# Designing a nanobody against a Clostridium helix-turn-helix protein

The target is a helix-turn-helix domain-containing protein from Clostridium.

Target sequence: MSKVLFLRRGYAIPQELVADKLGISRKTLRKKEKGEGDFTKSEMIAYTDILKNYDPELTVDEIFFN

Starting nanobody, numbered sequentially along the chain: QVQLVESGGGLVQAGGSLRLSCAASGFTFSRYAMHWYRQAPGKEREWVAAISAIDGTTHYADSVKGRFTISRDNAKNTVYLQMNSLKPEDTAVYYCNVFLREGPNVFVYYWGQGTQVTVSA

Computed backbone of the complex, before any changes:
Amino acid sequence: MSKVLFLRRGYAIPQELVADKLGISRKTLRKKEKGEGDFTKSEMIAYTDILKNYDPELTVDEIFFN
Amino acid sequence: QVQLVESGGGLVQAGGSLRLSCAASGFTFSRYAMHWYRQAPGKEREWVAAISAIDGTTHYADSVKGRFTISRDNAKNTVYLQMNSLKPEDTAVYYCNVFLREGPNVFVYYWGQGTQVTVSA
Repeated sequence: MSKVLFLRRGYAIPQELVADKLGISRKTLRKKEKGEGDFTKSEMIAYTDILKNYDPELTVDEIFFN
Repeated sequence: QVQLVESGGGLVQAGGSLRLSCAASGFTFSRYAMHWYRQAPGKEREWVAAISAIDGTTHYADSVKGRFTISRDNAKNTVYLQMNSLKPEDTAVYYCNVFLREGPNVFVYYWGQGTQVTVSA
């Protein structure tokens, strides 16, 4: 399980909310969260902005590159 | 110290209803999403439902959608699981759970001791 999926489920964030903000389908998001595709830089930034609503101290590095 | 105490389990006939409660303490309840999990005998613990802290959005496993409702009362530091149209396959120990960040790269699940739900045919 990727760290970003672990965090999304832990915060109970809707998959649809993330998919909409990233501009991708739920199916595509599900694949990328499972490691079956890479997030683009813009997607990582948008995902991090969503997660920061729940924990302002989170960073792109902590979520995607750790 | 974080404590989660589940209650409201019991024996019920198929088609019946139960309402589970989870009393929480030791953290700022209103800031965190709350979850219900369950574990049937001989199976892995599975996720059931979640409720977000920010907007109260709810999420459900496919197996319980339309039958179970998660809710929370921040004034009472309590999360609930209303279980309707119960089936024998819902028989399990039900756990509430909270996900906390305790530091950089330190993320922890806390669990209650669970409450037994038994659904007879």

Every structure and outcome here comes from computational prediction, and none has been checked by experiment.

## F107->Y

The modelled interface improves, and this design becomes the reference. The starting nanobody has no reliable placement on the target. With an added hydroxyl, the binder's CDR3 residue Y107 rests against K3, F6 and L7 on a target helix and hydrogen bonds to target E62. Tyrosine plausibly suits a greasy patch with an acid at its edge.

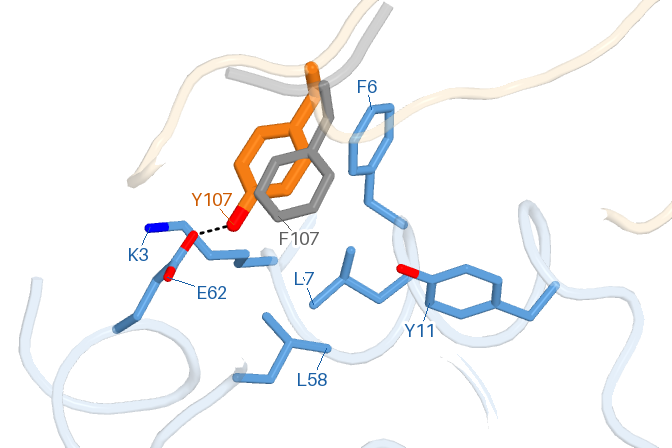
F107->Y near target K3, F6, L7 and E62, with the old side chain in gray, the new one in orange and target residues in blue. Each close-up shows one of several predicted models, with close polar atoms joined by dashes; the discussion ignores those that don't recur across predictions.

## Y32->K

This CDR1 swap also improves the modelled interface and is kept. The binder's Y32 makes no consistent contact, whereas K32 forms a salt bridge with D55 in an acidic target loop. Binder R101 gives up its own bridge to that aspartate, and binder S52 gains a hydrogen bond to target Y54.

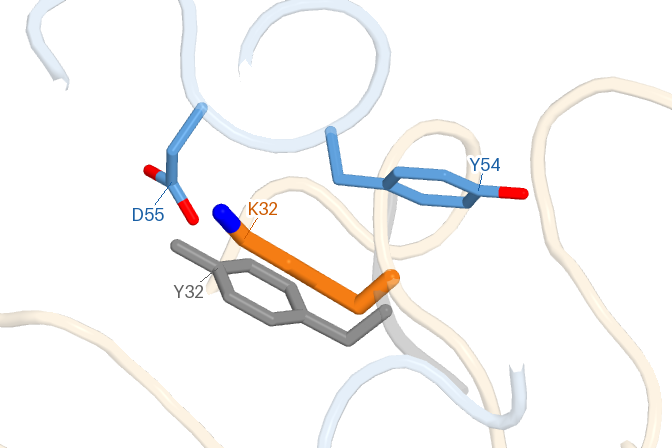
Y32->K beside target Y54 and D55.

## N105->Q

The modelled interface deteriorates, so N105 stays. At this CDR3 position, both amides hydrogen bond to target K3 and, through the backbone, to target E62. The salt bridge with target D55 passes from binder K32 back to R101, which suggests that the longer side chain disturbs the neighbouring loops.

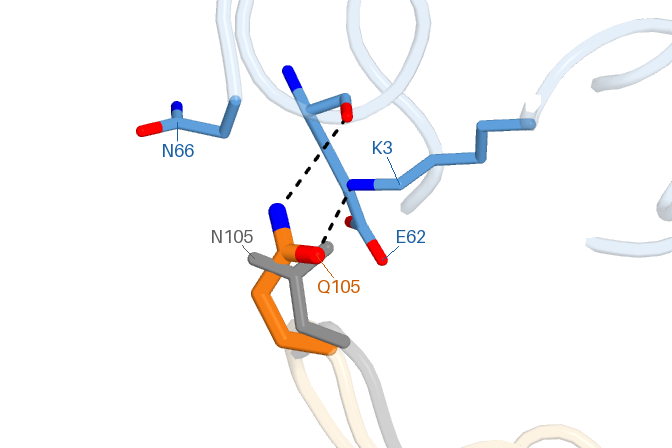
N105->Q with target K3, E62 and N66.

## S52->K + Y107->I

Together these swaps cause a large deterioration, and both are dropped. The binder can no longer be placed reliably. In the reference, its CDR2 residue S52 hydrogen bonds to target Y54, and its Y107 covers target K3, F6 and L7 while bonding to E62. A long cation replacing the serine or the loss of the ring could be responsible.

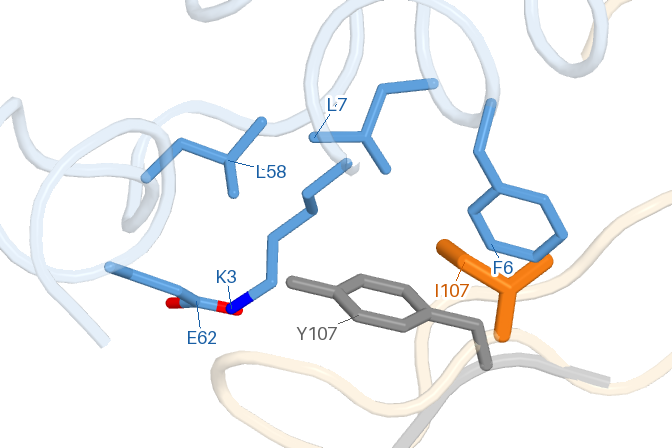
Y107->I laid onto the earlier design's pose, near target F6, L7 and E62.

## S52->W + D55->I

The modelled interface deteriorates with this CDR2 pair, leaving the reference as it is. Binder W52 still hydrogen bonds to target Y54 and spreads across A12, I13, P14 and L17. The binder's D55 only grazes target L17, and I55 finds no steady partner. The contacts don't explain the decline, but a wider footprint is evidently no guarantee of a better design.

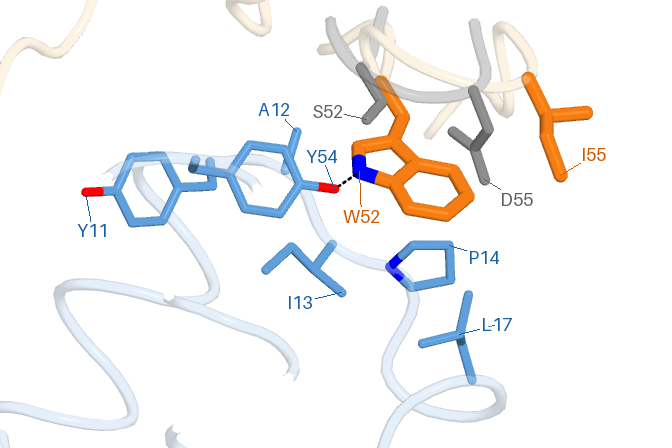
S52->W + D55->I near target A12, I13, P14, L17 and Y54.

## R31->K + Y107->W

Here the modelled interface deteriorates, and neither swap is kept. In CDR1, K31 loses the arginine's faint contacts with target N53, Y54 and P56. Binder W107 still covers target F6 and L7 and reaches L58, but hydrogen bonds to Y11 instead of E62. Binder S52 and H59 also lose their hydrogen bonds to the target, perhaps because the larger ring shifts the fit, though the swaps cannot be separated.

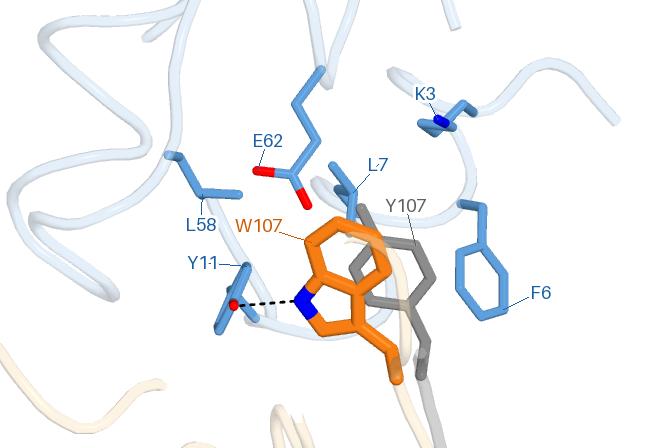
Y107->W among target F6, L7, Y11, L58 and E62.

## F99->L + N105->I

A sharp deterioration of the modelled interface rules out this CDR3 pair. The binder's F99 lies across target F6, L7, G10 and Y11, while L99 reaches only F6 and G10. Binder I105 keeps the backbone hydrogen bond to target E62 but has no polar side chain to offer K3. Either loss could matter.

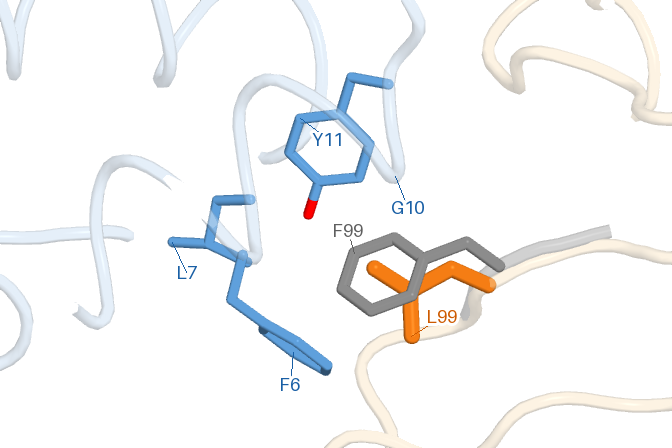
F99->L against target F6, L7, G10 and Y11.

## I54->V + D55->N

The modelled interface improves, making this the new reference. The binder's I54 leans on target N53 and Y54; the smaller V54 stays against N53 and adds a backbone-to-backbone hydrogen bond with it. Binder N55 now touches N53 as well.

The change spreads beyond these CDR2 positions. Binder A33 pairs its backbone with that of target Y54, and K32 gains a salt bridge to target E57, while binder H35 and S52 lose hydrogen bonds to target G10 and Y54, respectively. The gain may come from the binder settling differently against this helix end.

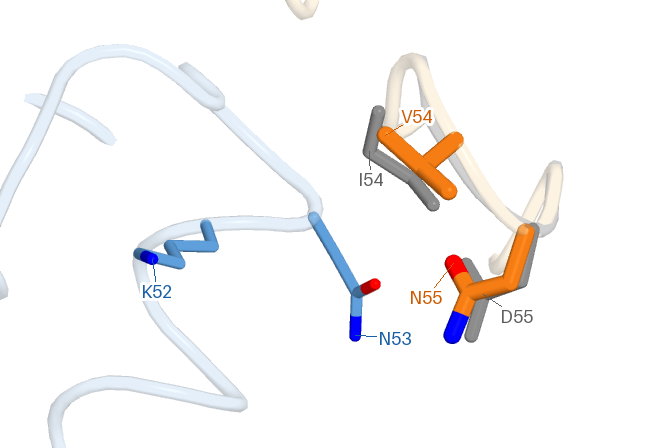
I54->V + D55->N near target K52 and N53, with the old binder laid onto the new pose.

## S52->T + G103->A

Both swaps are carried forward, as the modelled interface improves again. Binder T52 sits against target N53 and Y54 just as serine does, and A103 in CDR3, like glycine, only brushes target E62. Binder N55 loses its contact with target N53, and H59 its hydrogen bond to Y54. These contacts offer no explanation, although the added methyl groups might stiffen the loops.

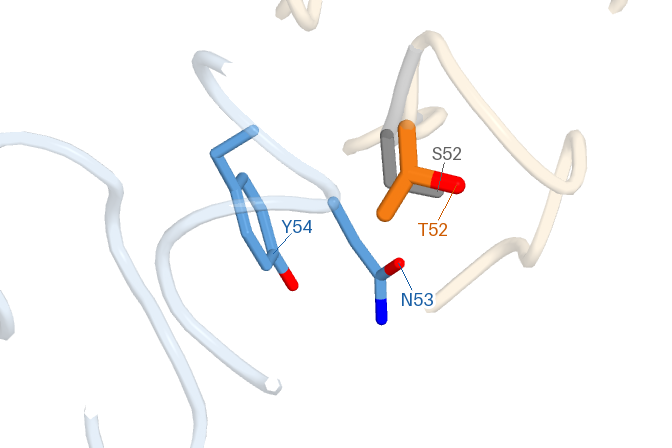
S52->T beside target N53 and Y54.

## A33->Y + R101->H

The modelled interface deteriorates severely, and the pair is discarded. No dependable binding arrangement remains. In the reference, the binder's A33 in CDR1 nestles against target Y54, where a tyrosine may not fit. Its R101 in CDR3 lies along target E57, L58 and E62 and forms salt bridges with the glutamates, a job that shorter, mostly neutral histidine is poorly equipped for.

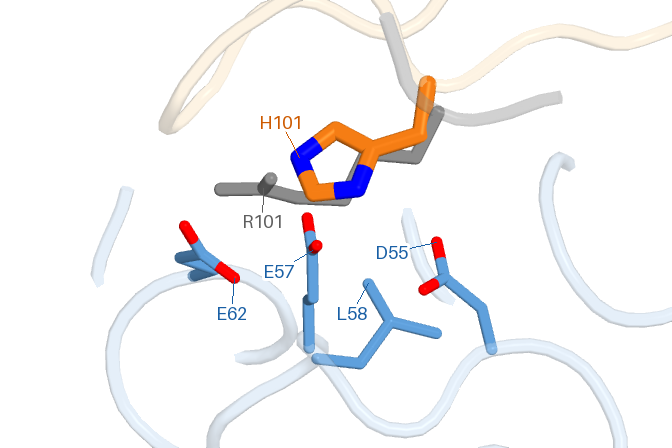
R101->H near target D55, E57, L58 and E62.

## Y107->F

The modelled interface is essentially unchanged, and the reference keeps its tyrosine. Binder F107 still covers target F6 and L7 and picks up L58, which binder R101 releases. The hydrogen bond from position 107 to target E62 is gone. The hydroxyl that helps in the starting sequence thus seems dispensable now that other parts of the binder have changed.

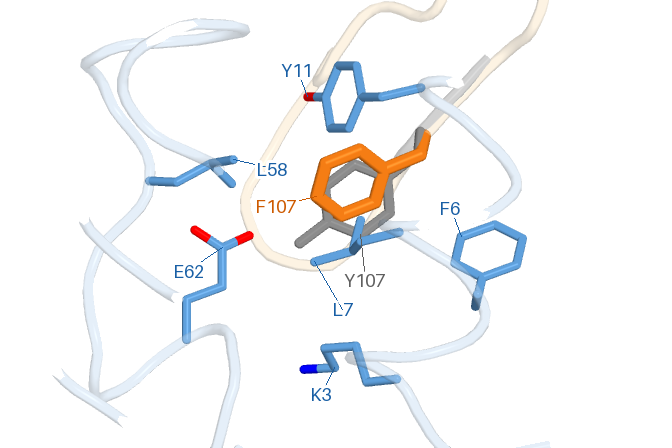
Y107->F with target F6, L7, L58 and E62.

## Y107->M

With methionine, the modelled interface deteriorates greatly, so Y107 remains. Binder M107 touches target F6 and L7 but cannot make tyrosine's hydrogen bond to E62. Binder N105 loses its backbone bond to E62 too, and K32 and R101 lose close contact with target D55 and L58, respectively. Since phenylalanine manages without a hydroxyl, the missing rigid ring is the likelier cause.

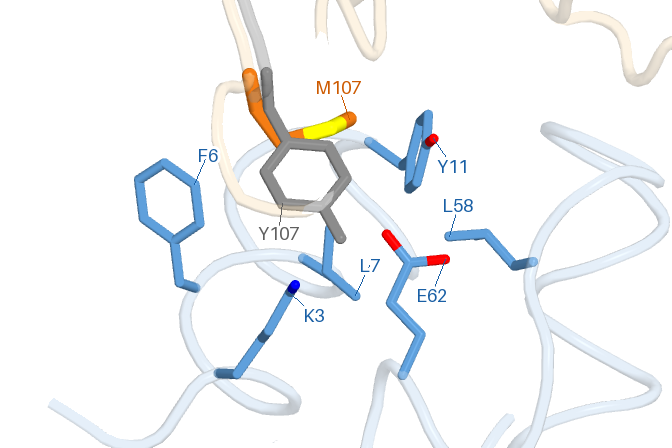
Y107->M with target F6, L7, L58 and E62.

## H59->F + F99->Y

This pair is set aside because the modelled interface deteriorates. In CDR2, F59 contacts target L17 as the histidine does. Binder Y99 keeps target G10 and Y11 but loses F6, and a new hydrogen bond from binder Y109 to the target's G10 backbone does not compensate. A hydroxyl may sit badly on this hydrophobic helix face, though F59 could share the blame.

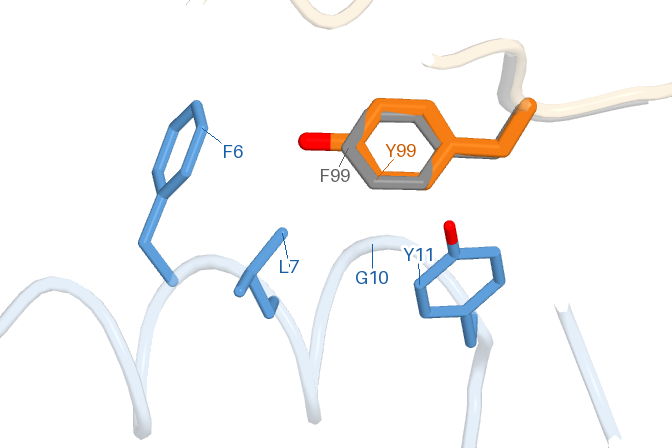
Y99 replacing F99 near target F6, L7, G10 and Y11.

## F99->V

This single swap makes the modelled interface deteriorate drastically and is not kept. The binder's F99 covers target F6, G10 and Y11, and with valine the prediction no longer settles on a convincing complex. Target G10 has no side chain, leaving a shallow hollow that a phenyl ring can fill and a short, branched residue probably cannot.

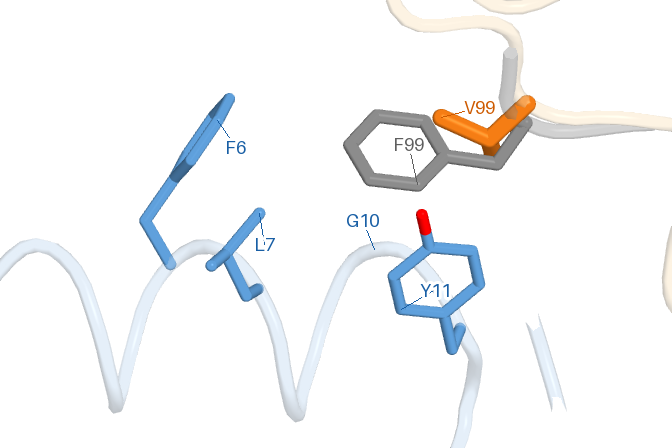
F99->V laid onto the earlier design's pose, facing target F6, L7, G10 and Y11.

## A33->K + R101->N

The modelled interface deteriorates steeply, and the reference stands. The binder's placement again becomes uncertain. K33 puts a long, charged chain where alanine fits against target Y54, and N101 lacks arginine's reach and charge for target E57 and E62. Both designs that alter these binder positions change them together, so their separate importance is unknown.

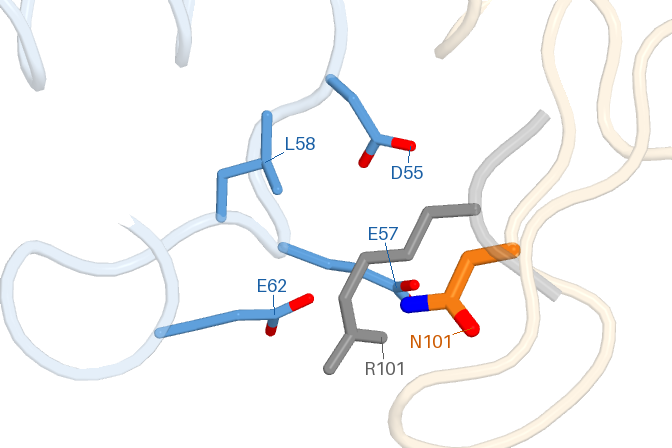
R101->N laid onto the earlier design's pose, near target D55, E57, L58 and E62.

## H35->M + P104->R

The modelled interface holds about level, and neither swap is adopted. In CDR1, M35 stays against target Y11 but gives up histidine's hydrogen bond to its backbone. In CDR3, where proline only skims target E62, R104 adds a salt bridge to D61, contacts E62 and N66, and hydrogen bonds to the N66 backbone. Gains and losses may cancel, or these peripheral contacts may be worth little.

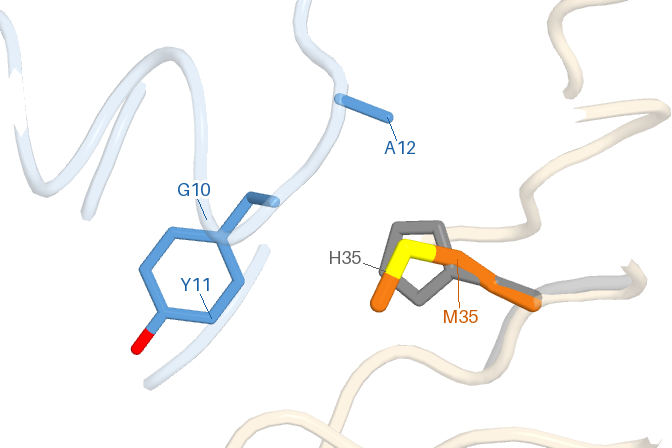
H35->M near target G10, Y11 and A12.

## Y107->L

Leucine brings a large deterioration of the modelled interface and is rejected. The binder's Y107 covers target F6 and L7 and bonds to E62, whereas the leucine design has no trustworthy placement at all. Alongside the methionine result, this suggests that the site needs a flat aromatic ring and that hydrophobicity alone is insufficient.

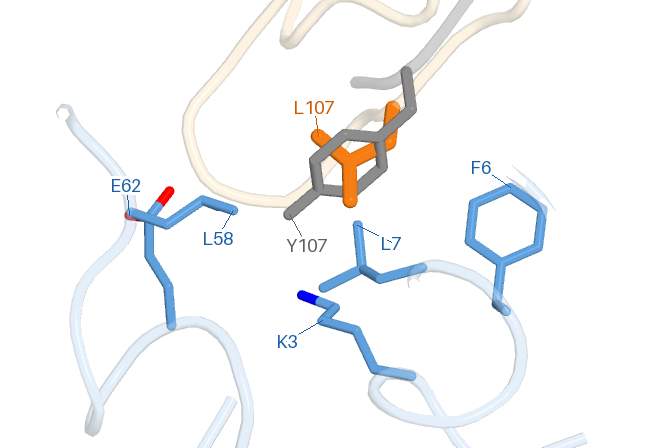
Y107->L near target K3, F6, L7, L58 and E62.

## N55->D + Y109->F

The modelled interface improves, and this design takes over as the reference. Binder N55 makes only glancing contact with target N53, but the restored aspartate hydrogen bonds to it through both side chain and backbone. Neighbouring binder V54 gains a further backbone hydrogen bond to N53. In CDR3, F109 rests on target G10 as tyrosine does. The richer network around N53 is a plausible cause, though neither swap is tested alone.

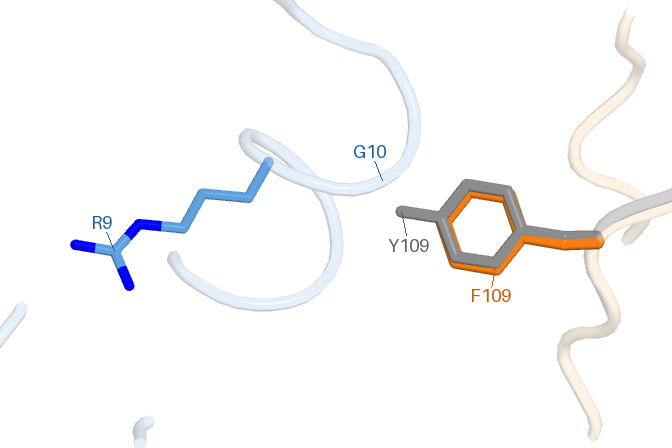
Y109->F beside target R9 and G10.

## V54->T

Little changes in the modelled interface, so V54 is retained. Binder T54 still touches target N53 and forms a side-chain hydrogen bond with it, but valine's backbone bonds disappear. Binder D55 also loses its bonds to N53, and H59 its contact with target L17. This corner appears to tolerate more than one hydrogen-bonding arrangement.

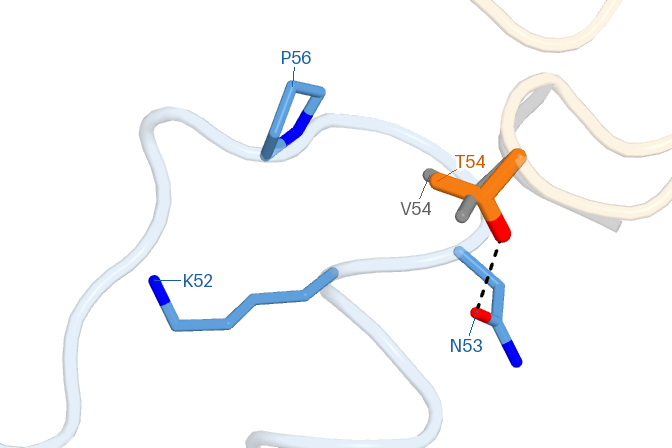
V54->T near target K52, N53 and P56.

## The final design

The best design overall carries Y32->K + S52->T + I54->V + G103->A + F107->Y + Y109->F, with binder position 55 back at its original aspartate. Its modelled interface is greatly improved over the start and is predicted with confidence.

Final sequence: QVQLVESGGGLVQAGGSLRLSCAASGFTFSRKAMHWYRQAPGKEREWVAAITAVDGTTHYADSVKGRFTISRDNAKNTVYLQMNSLKPEDTAVYYCNVFLREAPNVYVFYWGQGTQVTVSA

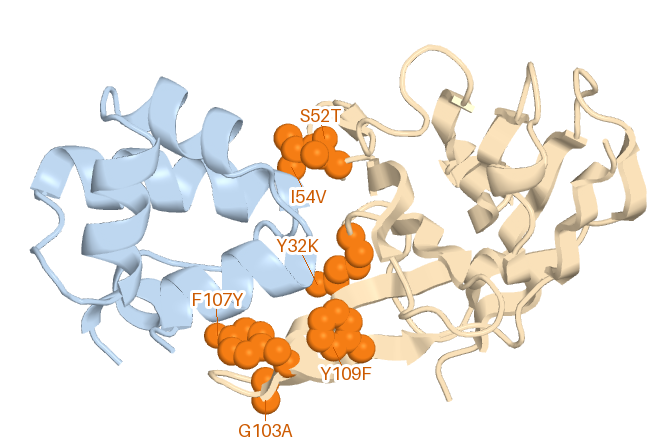
The whole final complex, with the target in pale blue, the binder in pale orange and side chains that differ from the start as orange spheres.

## What this target wants from a binder

The predictions favor aromatic rings against the target's helix face at F6, L7, G10 and Y11. The clearest requirements are phenylalanine at binder position 99 and tyrosine or phenylalanine at 107, where single aliphatic swaps cost heavily. Binder F109 and H35 extend this coverage, while W47 and H59 meet the adjoining target residues A12, P14 and L17.

For the target's acidic D55, E57 and E62, the predictions favor long, positive side chains, supplied by binder K32 and R101. Nearby, asparagine at binder position 105 links target K3 and E62 and fares better than glutamine.

Around target N53 and Y54, they favor compact residues that let the backbones meet: binder A33, T52, A53 and valine or threonine at 54, with D55 as a hydrogen-bonding partner. Designs with bulky residues at binder position 33 or 52 fare worse, although always with a second swap present.

Above all, the predictions argue against removing the rings at binder positions 99 and 107, and against assuming that extra contacts mean tighter binding.